Mutating a minibinder against O-6-methylguanine DNA methyltransferase

The surface this binder covers has a small hydrophobic patch at one end, an exposed loop running into a helix in the middle, and a polar, arginine-rich area at the other end. It belongs to O-6-methylguanine DNA methyltransferase, a DNA repair protein, here from Methylomicrobium. The binder is a three-helix protein of 75 residues. All structures and outcomes below come from computation, and none is measured in the lab.

Target sequence: MAFVVEWVEQCRKPVKDIRVETPAGWLRVSVSGDVMVGGDWIIETDSRISRDREWQNRFDAYWHDGKVDLAVKVLAQGTPFRRRVWAELCRIPFGETRTYAALAHVLASSPRAVGNACRDNPYAPLIPCHRVVSSAGLGGYCGVTEGALMDVKIKLLRFEAEHRR

Starting design: MNREEAQRRMEELMDQLSKNVAKYAIGVGGAKAMVRRYFRLMKRHFARYRDYLPPHQHEDYEDLKRKARKVLAER

A model of the two together, with the target as the first chain:
């Protein structure tokens, strides 16, 4: 069960922000028409960001139906190396994790380079960098090792563990 | 600058350039100027430290160079 990202090279419609509810909290999604161009977690409630029924239904299908891959168009970002890292992240099954070291081995790279690509993931949680952990613990998430964003990582991992089948 | 520092700085420059290429694609004002700035910095850093950089940074450099040139050629 996965988000299936489809990379597009351009989008020309005006960008707007919407919010979608997830098991780990509210996600701000920036969209240009049907293309996602960015996303980040909303730590403080901001009612000025409107909901969007179509996008909410798509995310709900992923979180609650459990059996369907969800295809999402995303604006192309990253270098070839970062794209290879993010592709490996997308192969980590729902409810599973990998270490930075294991991914680095697969990619013939280093844990530092993999970690930097994870930190700069433009499409969390569609590209599931929350599924990457250190050998000694959870590691970081979205550039931090503590606080509200780490709580999001924990909630995502807990939800996935509880709903794996 | 040692090998690790050169690789880390190259990664930072390429990341900033890539982000601004994406910002340009969605019409963010000022993105073209930032593409020009980071492209110049990236080229200078690559010219000086290319022998310290791993193959994937050489590949990424060529990709970003092509993308930056395309952005800067548009009117």
């Amino acid at each position: 069960m996965a988000f299936v990202v489809e990379w597009v090279e351009q989008c020309r419609k005006p960008v707007k922000d919407i919010r979608v509810e997830t098991p780990a909290g509210w996600l701000r999604v920036s969209v240009s028409g049907d293309v996602m161009v960015g996303g980040d977690w909303i730590i403080e409630t901001d009612s000025r960001i409107s909901r969007d029924r179509e996008w909410q239904n798509r995310f709900d299908a992923y979180w609650h139906d459990g059996k369907v891959d969800l295809a999402v168009k995303v604006l192309a970002q990253g270098t070839p190396f970062r794209r290879r890292v993010w592709a490996e992240l997308c192969r980590i099954p729902f409810g599973e994790t990998r270490t930075y070291a294991a991914l680095a081995h697969v990619l013939a790279s280093s844990p530092r380079a993999v970690g930097n690509a994870c930190r700069d993931n433009p499409y969390a949680p569609l590209i599931p960098c929350h599924r990457v952990v250190s050998s000694a613990g959870l590691g970081g998430y979205c550039g931090v090792t503590e606080g509200a964003l780490m709580d999001v990582k924990i909630k995502l991992l807990r939800f996935e563990a509880e709903h794996r089948r | 600058m040692n090998r690790e520092e050169a690789q880390r700085r190259m990664e930072e420059l390429m990341d900033q350039l890539s982000k601004n290429v994406a910002k340009y694609a969605i019409g963010v004002g000022g993105a073209k100027a930032m593409v020009r700035r980071y492209f110049r910095l990236m080229k200078r850093h690559f010219a000086r430290y290319r022998d310290y950089l791993p193959p994937h940074q050489h590949e990424d450099y060529e990709d970003l160079k092509r993308k930056a040139r395309k952005v800067l050629a548009e009117r």

The binder meets the target with its first and third helices. On helix 1, Ile26 rests against the target's Val15 and Val37, while Glu11 and Asp15 form salt bridges with the target's Arg82. On helix 3, His56, Glu59, Asp60, Asp63 and Leu64 gather around the target's Thr79, Pro80 and Phe81. Each trial mutates the best design so far and is compared with it.

Trial 1 makes E59M on helix 3, and it underperforms in silico. The binder's Glu59 lies against the target's Pro80 and forms a salt bridge with Arg84. With methionine, the binder cannot be placed on the target with confidence. Methionine offers a long side chain but no charge, so the missing salt bridge is a likely cause.

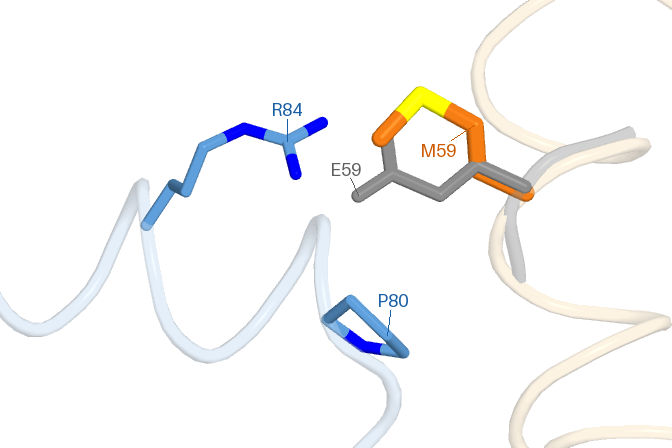
E59M beside the target's Pro80 and Arg84, with the old side chain in gray, the new one in orange and target residues in blue. Each close-up shows one of several predicted models, with close polar atoms joined by dashes; the discussion ignores those that don't recur across predictions.

Trial 2, E4D, is computed to be favorable. This shortens an acidic side chain near the start of helix 1. Neither residue holds a stable contact with the target in this comparison, so the contacts do not explain the gain. E4D is carried forward.

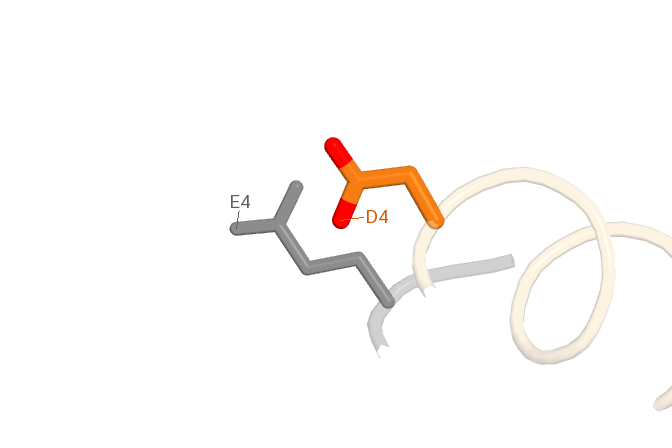
E4D, with no target residue near enough to be drawn.

In trial 3, E11Y underperforms by a wide margin in silico. In the best design so far, Glu11 on helix 1 pairs with the target's Arg112, and it both touches and hydrogen-bonds to Asn116. The tyrosine variant has no reliable predicted placement. A bulky ring probably fits poorly among these polar side chains.

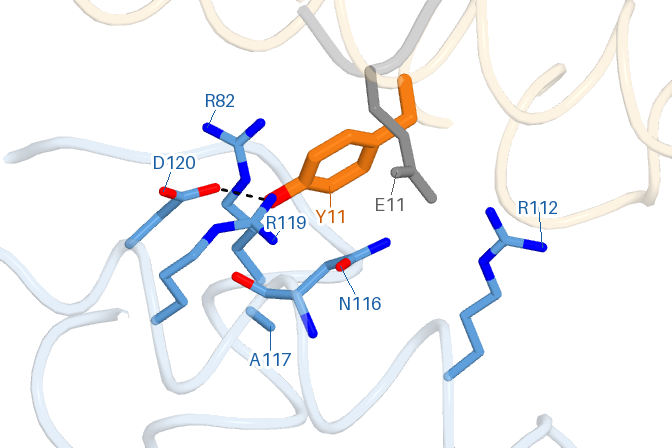
E11Y among target residues including Arg82, Arg112, Asn116 and Asp120.

Trial 4 combines E11D + D63T and is computed to be unfavorable. The shorter Asp11 forms a salt bridge with the target's Arg82 in place of the contacts with Arg112 and Asn116. On helix 3, Thr63 sits against the target's Pro80, as Asp63 does. Nearby packing rearranges, with the binder's Glu59 leaving Pro80 and its Leu64 leaving Thr79. Shorter reach at position 11 may matter, but either mutation could be responsible.

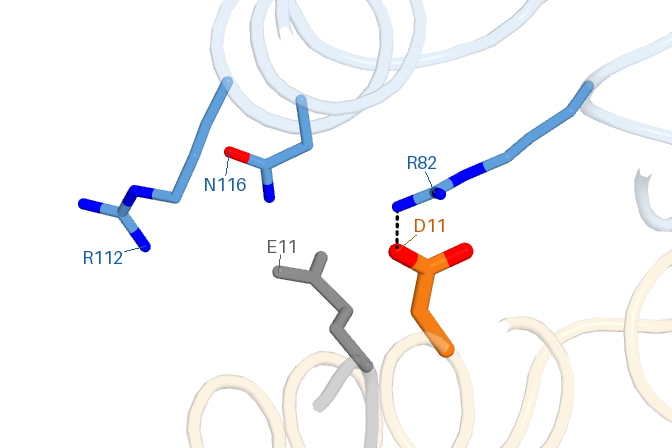
E11D with the target's Arg82, Arg112 and Asn116.

Trial 5 tests D60Y, which comes out about even in silico. Asp60 on helix 3 hydrogen-bonds to the target's Thr79 and to the backbone of Phe81. Tyrosine instead bonds to the backbone of Gly78 and lies over Thr79 and Pro80. The binder shifts, bringing its Arg8 against the target's Arg112 and Ala113 and taking its Glu11 away from Asn116. Gains and losses appear to cancel, and Asp60 stays.

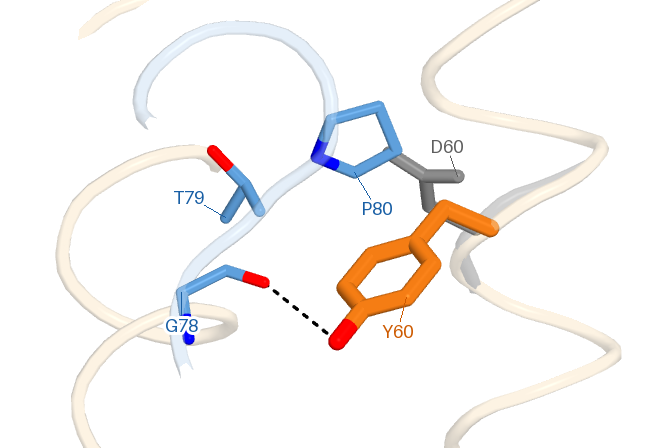
D60Y with the target's Gly78, Thr79 and Pro80, the old binder laid onto the new pose.

K67H + E74Y, in trial 6, is computed to be strongly unfavorable. Lys67 on helix 3 only grazes the target's Gly78, and Glu74, in the binder's tail, has no lasting contact. Even so, the variant yields no trustworthy complex. Such sparse contacts do not account for the result, and the two mutations cannot be separated.

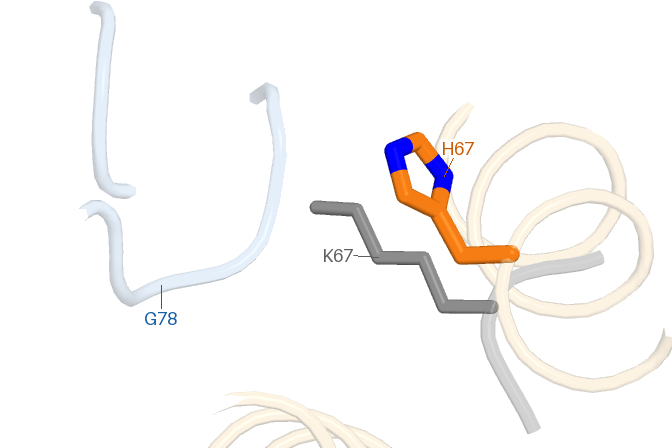
K67H next to the target's Gly78.

Trial 7 introduces A25F, which underperforms in silico. Ala25 on helix 1 lightly brushes the target's Leu75 and the stretch from Glu9 to Arg12. Phe25 presses against Gln10 and adds a backbone-to-backbone hydrogen bond with Cys11. Added contact is thus no guarantee of improvement, and the ring may be crowding a spot better suited to a small residue.

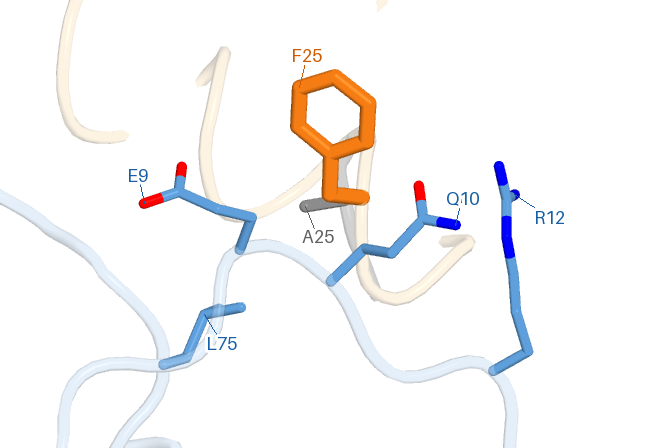
A25F with the target's Glu9, Gln10, Arg12 and Leu75.

In trial 8, I26Q + L41E is computed to be roughly neutral. The binder's Ile26 covers the hydrophobic patch formed by the target's Cys11, Val15, Val37 and Leu75. Glutamine keeps only Val37 and Leu75, but the binder's Ala25 gains a backbone hydrogen bond with Cys11, which may compensate. Position 41, on helix 2, has no regular contact with the target either way. Neither mutation is kept.

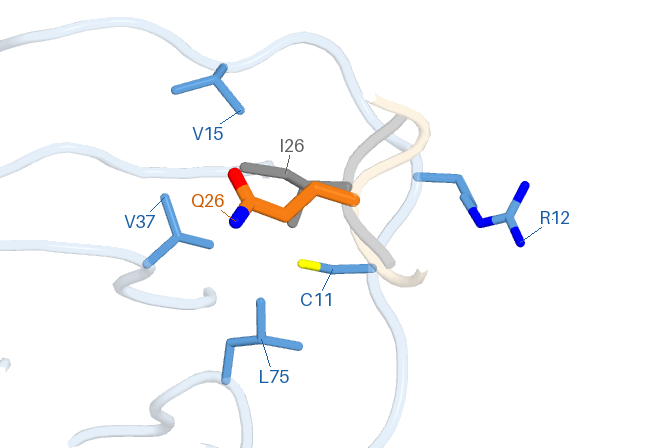
I26Q with the target's Cys11, Arg12, Val15, Val37 and Leu75.

Trial 9, D60I, underperforms heavily in silico. Isoleucine has no polar group to replace Asp60's hydrogen bonds to the target's Thr79 and Phe81 backbone, and the binder's placement becomes uncertain. Since the larger tyrosine is tolerated, size alone is an unlikely explanation. This position seems to need a side chain that can hydrogen-bond where the target's loop turns into a helix.

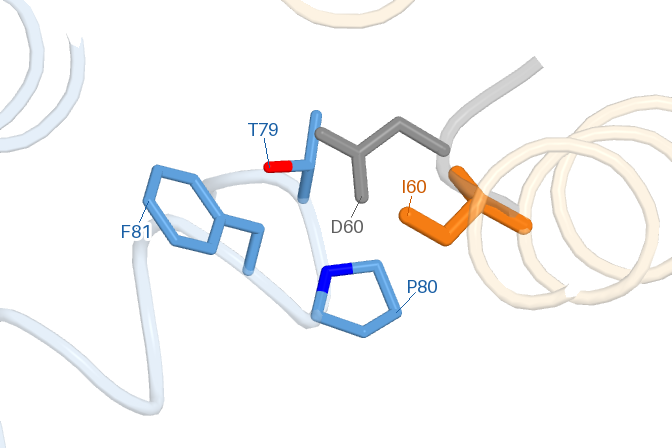
D60I with the target's Thr79, Pro80 and Phe81.

Trial 10 makes H56S, and the computed effect is unfavorable. His56 on helix 3 leans on the target's Phe81, whereas serine only just reaches Arg84. The binder's Asp60 picks up a salt bridge with Arg84, but its Gln7 and Glu11 lose their hydrogen bonds to the target's Arg112 and Asn116. Serine is probably too small to cover the Phe81 ring.

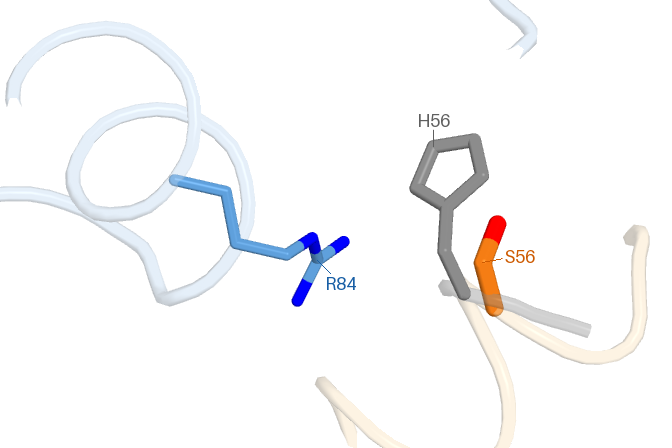
H56S with the target's Arg84, the old binder laid onto the new pose.

A25Q + D63R follows in trial 11 and is computed to be highly unfavorable. It enlarges the binder's Ala25, close to the target's Leu75, and reverses the charge of Asp63, which rests on the target's Pro80. No dependable complex emerges. Crowding at position 25 would agree with A25F, and added positive charge may suit an arginine-rich target poorly, but neither effect is isolated.

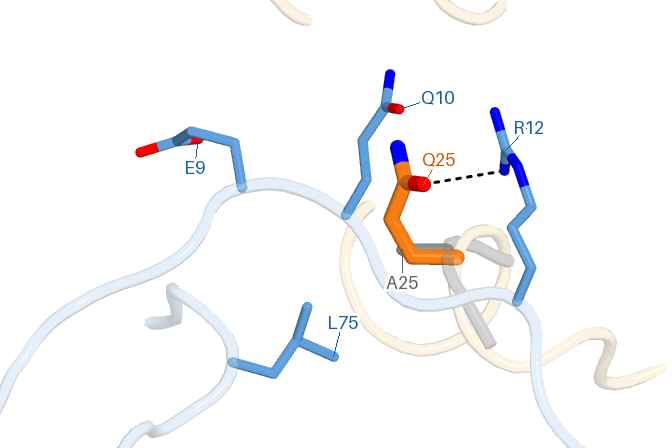
A25Q with the target's Glu9, Gln10, Arg12 and Leu75.

In trial 12, M14I outperforms the best design so far by a wide margin in silico. Met14 on helix 1 has no consistent contact, while Ile14 settles against the target's Arg82. That arginine gains a salt bridge with the binder's Asp60 and loses one with Asp15, which now lies against the target's Asp120. The binder's Gln7 and Glu11 also give up hydrogen bonds to Arg112 and Asn116. A compact, branched side chain plausibly helps position Arg82 between the two binder helices. M14I is carried forward with E4D.

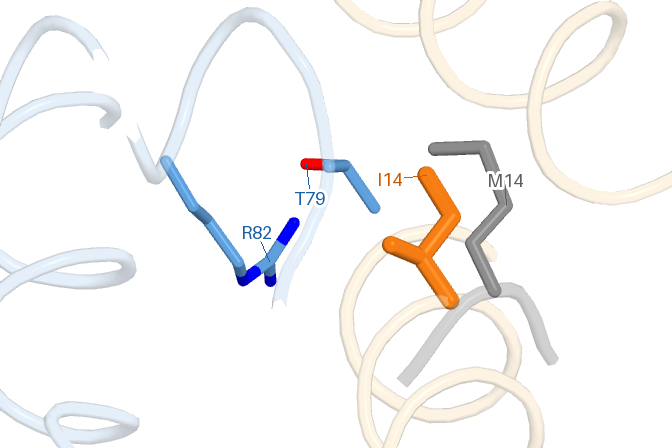
M14I with the target's Thr79 and Arg82.

Trial 13 pairs D63P + L64Y on helix 3 and is computed to be very unfavorable. Pro63 still touches the target's Pro80. Where Leu64 meets only Thr79, Tyr64 spreads over Gly78, Thr79 and Pro80 and hydrogen-bonds to the Gly78 backbone. However, the binder's Lys67 loses its own bond to that backbone, and Asp60 loses its salt bridge with the target's Arg82. Proline tends to disrupt helices and is a natural suspect, though tyrosine may share the blame.

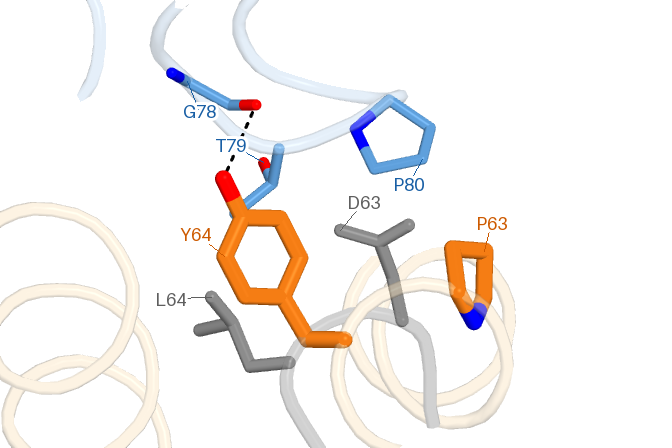
D63P + L64Y with the target's Gly78, Thr79 and Pro80.

Trial 14 tries I14W, which underperforms severely in silico. Ile14 fits against the target's Arg82, but with tryptophan the prediction finds no convincing position for the binder. Both residues are hydrophobic, so the size and shape of the double ring are the likely problem.

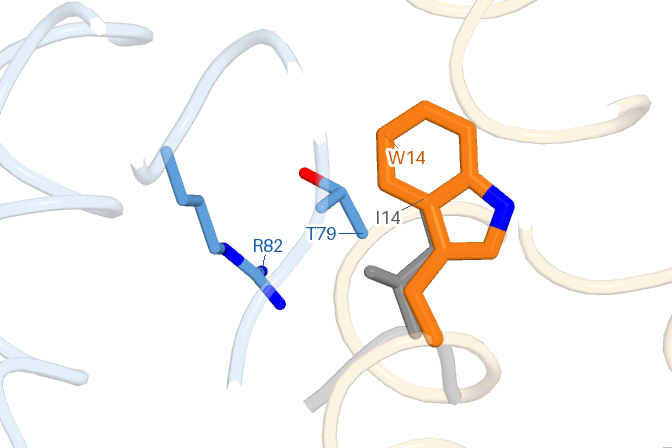
I14W with the target's Thr79 and Arg82.

E11N, in trial 15, makes little computed difference. At this stage the binder's Glu11 forms a salt bridge with the target's Arg82, touches Asn116 and sits near the like-charged Asp120. Asparagine keeps the Asn116 contact and hydrogen-bonds to Arg82. Relief from repulsion may offset the lost salt bridge, which suggests that a neutral polar group can serve here. Glu11 is retained.

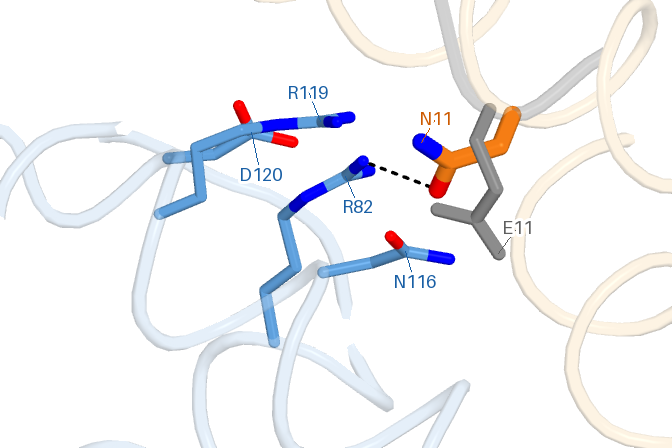
E11N with the target's Arg82, Asn116, Arg119 and Asp120.

Trial 16 makes R8M + D15S on helix 1, and the pair outperforms in silico. Both original residues face a like charge: the binder's Arg8 is near the target's Arg112, and its Asp15 is against the target's Asp120. Met8 merely skims Arg112, Ser15 hydrogen-bonds to Asp120, and the binder's Lys19 gains a salt bridge with that same aspartate. Removing repulsion is a reasonable explanation, although the share of each mutation is unknown. Both are carried forward.

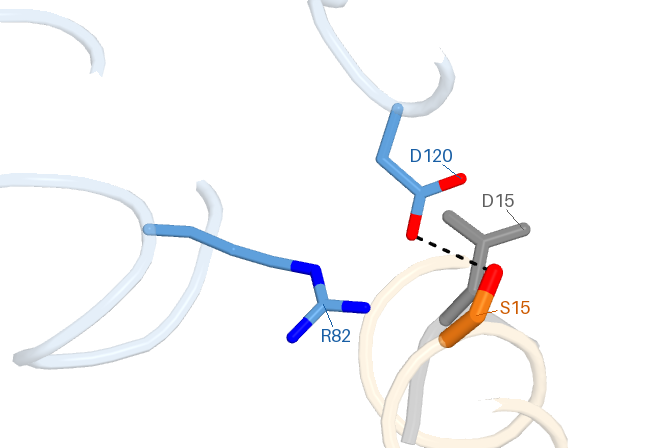
D15S with the target's Arg82 and Asp120.

In trial 17, I14D + H56L is computed to be unfavorable. Ile14 now makes only glancing contact with the target's Thr79 and Arg82, and Asp14 grazes Arg82 without forming a salt bridge. Leu56 rests on the target's Phe81 as histidine does. The binder's Glu11 switches its salt bridge from Arg82 to Arg112. Aspartate's weak preference for helices or the loss of the histidine ring could contribute, but the contacts do not single out a cause.

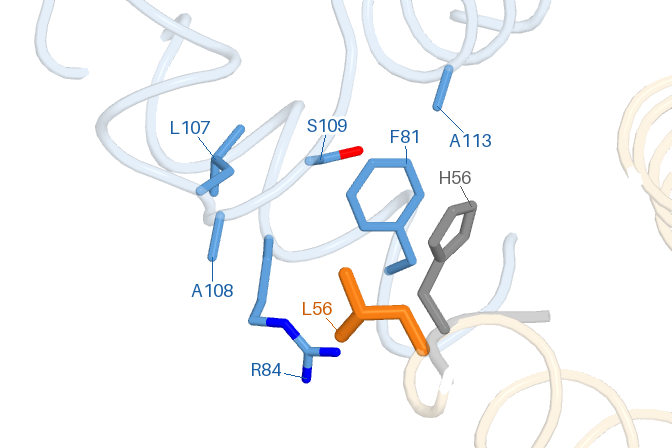
H56L among target residues including Phe81, Arg84, Ser109 and Ala113.

Trial 18, M8Y, performs on a par with the best design so far in silico. Met8 has only a faint contact with the target's Arg112, and tyrosine has no persistent one. The position seems peripheral enough to accept either uncharged residue, and Met8 stays.

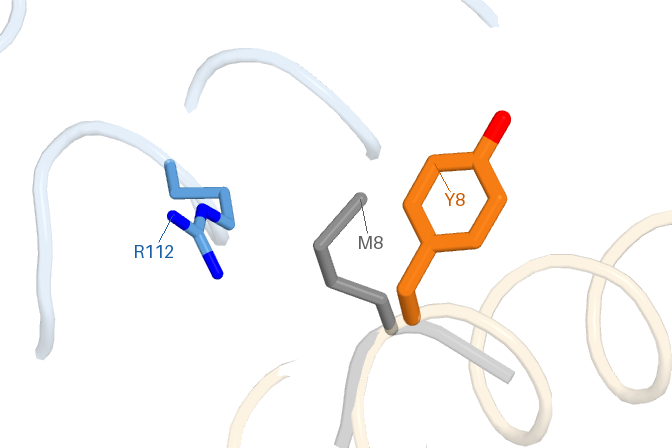
M8Y with the target's Arg112.

The best design overall is the one from trial 16, carrying E4D + R8M + M14I + D15S. It far outperforms the starting design in silico, and its interface is predicted with confidence. In this complex the binder's Asp4 forms a salt bridge with the target's Arg112, a contact not seen when the mutation is first made.

Final design: MNRDEAQMRMEELISQLSKNVAKYAIGVGGAKAMVRRYFRLMKRHFARYRDYLPPHQHEDYEDLKRKARKVLAER

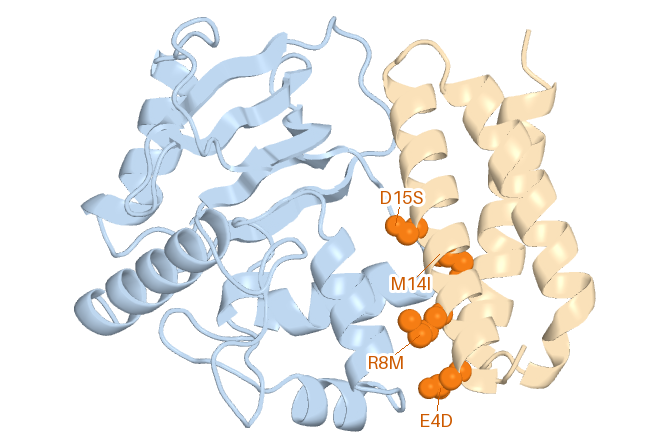
The whole final complex, with the target in pale blue, the binder in pale orange and the side chains that differ from the start as orange spheres.

For this target, the predictions favor a helix 3 that closely follows the stretch from Gly78 to Arg84. That means a side chain large enough to cover the target's Phe81 at binder position 56, an acid for Arg84 at 59, and a hydrogen-bonding residue at 60, where aspartate engages Thr79, the Phe81 backbone and Arg82. The binder's Asp63, Leu64 and Lys67 complete this face, though they are tested only in paired mutations.

On helix 1, the predictions favor a compact hydrophobic residue at position 14, beside the target's Arg82, and glutamate or asparagine at 11. They also favor matching the local charge, with the binder's Asp4 and an uncharged residue 8 near the target's Arg112, and its Ser15 and Lys19 facing the target's Asp120. A small residue suits position 25, while 26 covers the hydrophobic patch and appears to have some latitude. The predictions argue against large rings at 11, 14 and 25 and against nonpolar replacements at 59 and 60. With less certainty, they also argue against like charges facing each other across the interface and against proline within helix 3.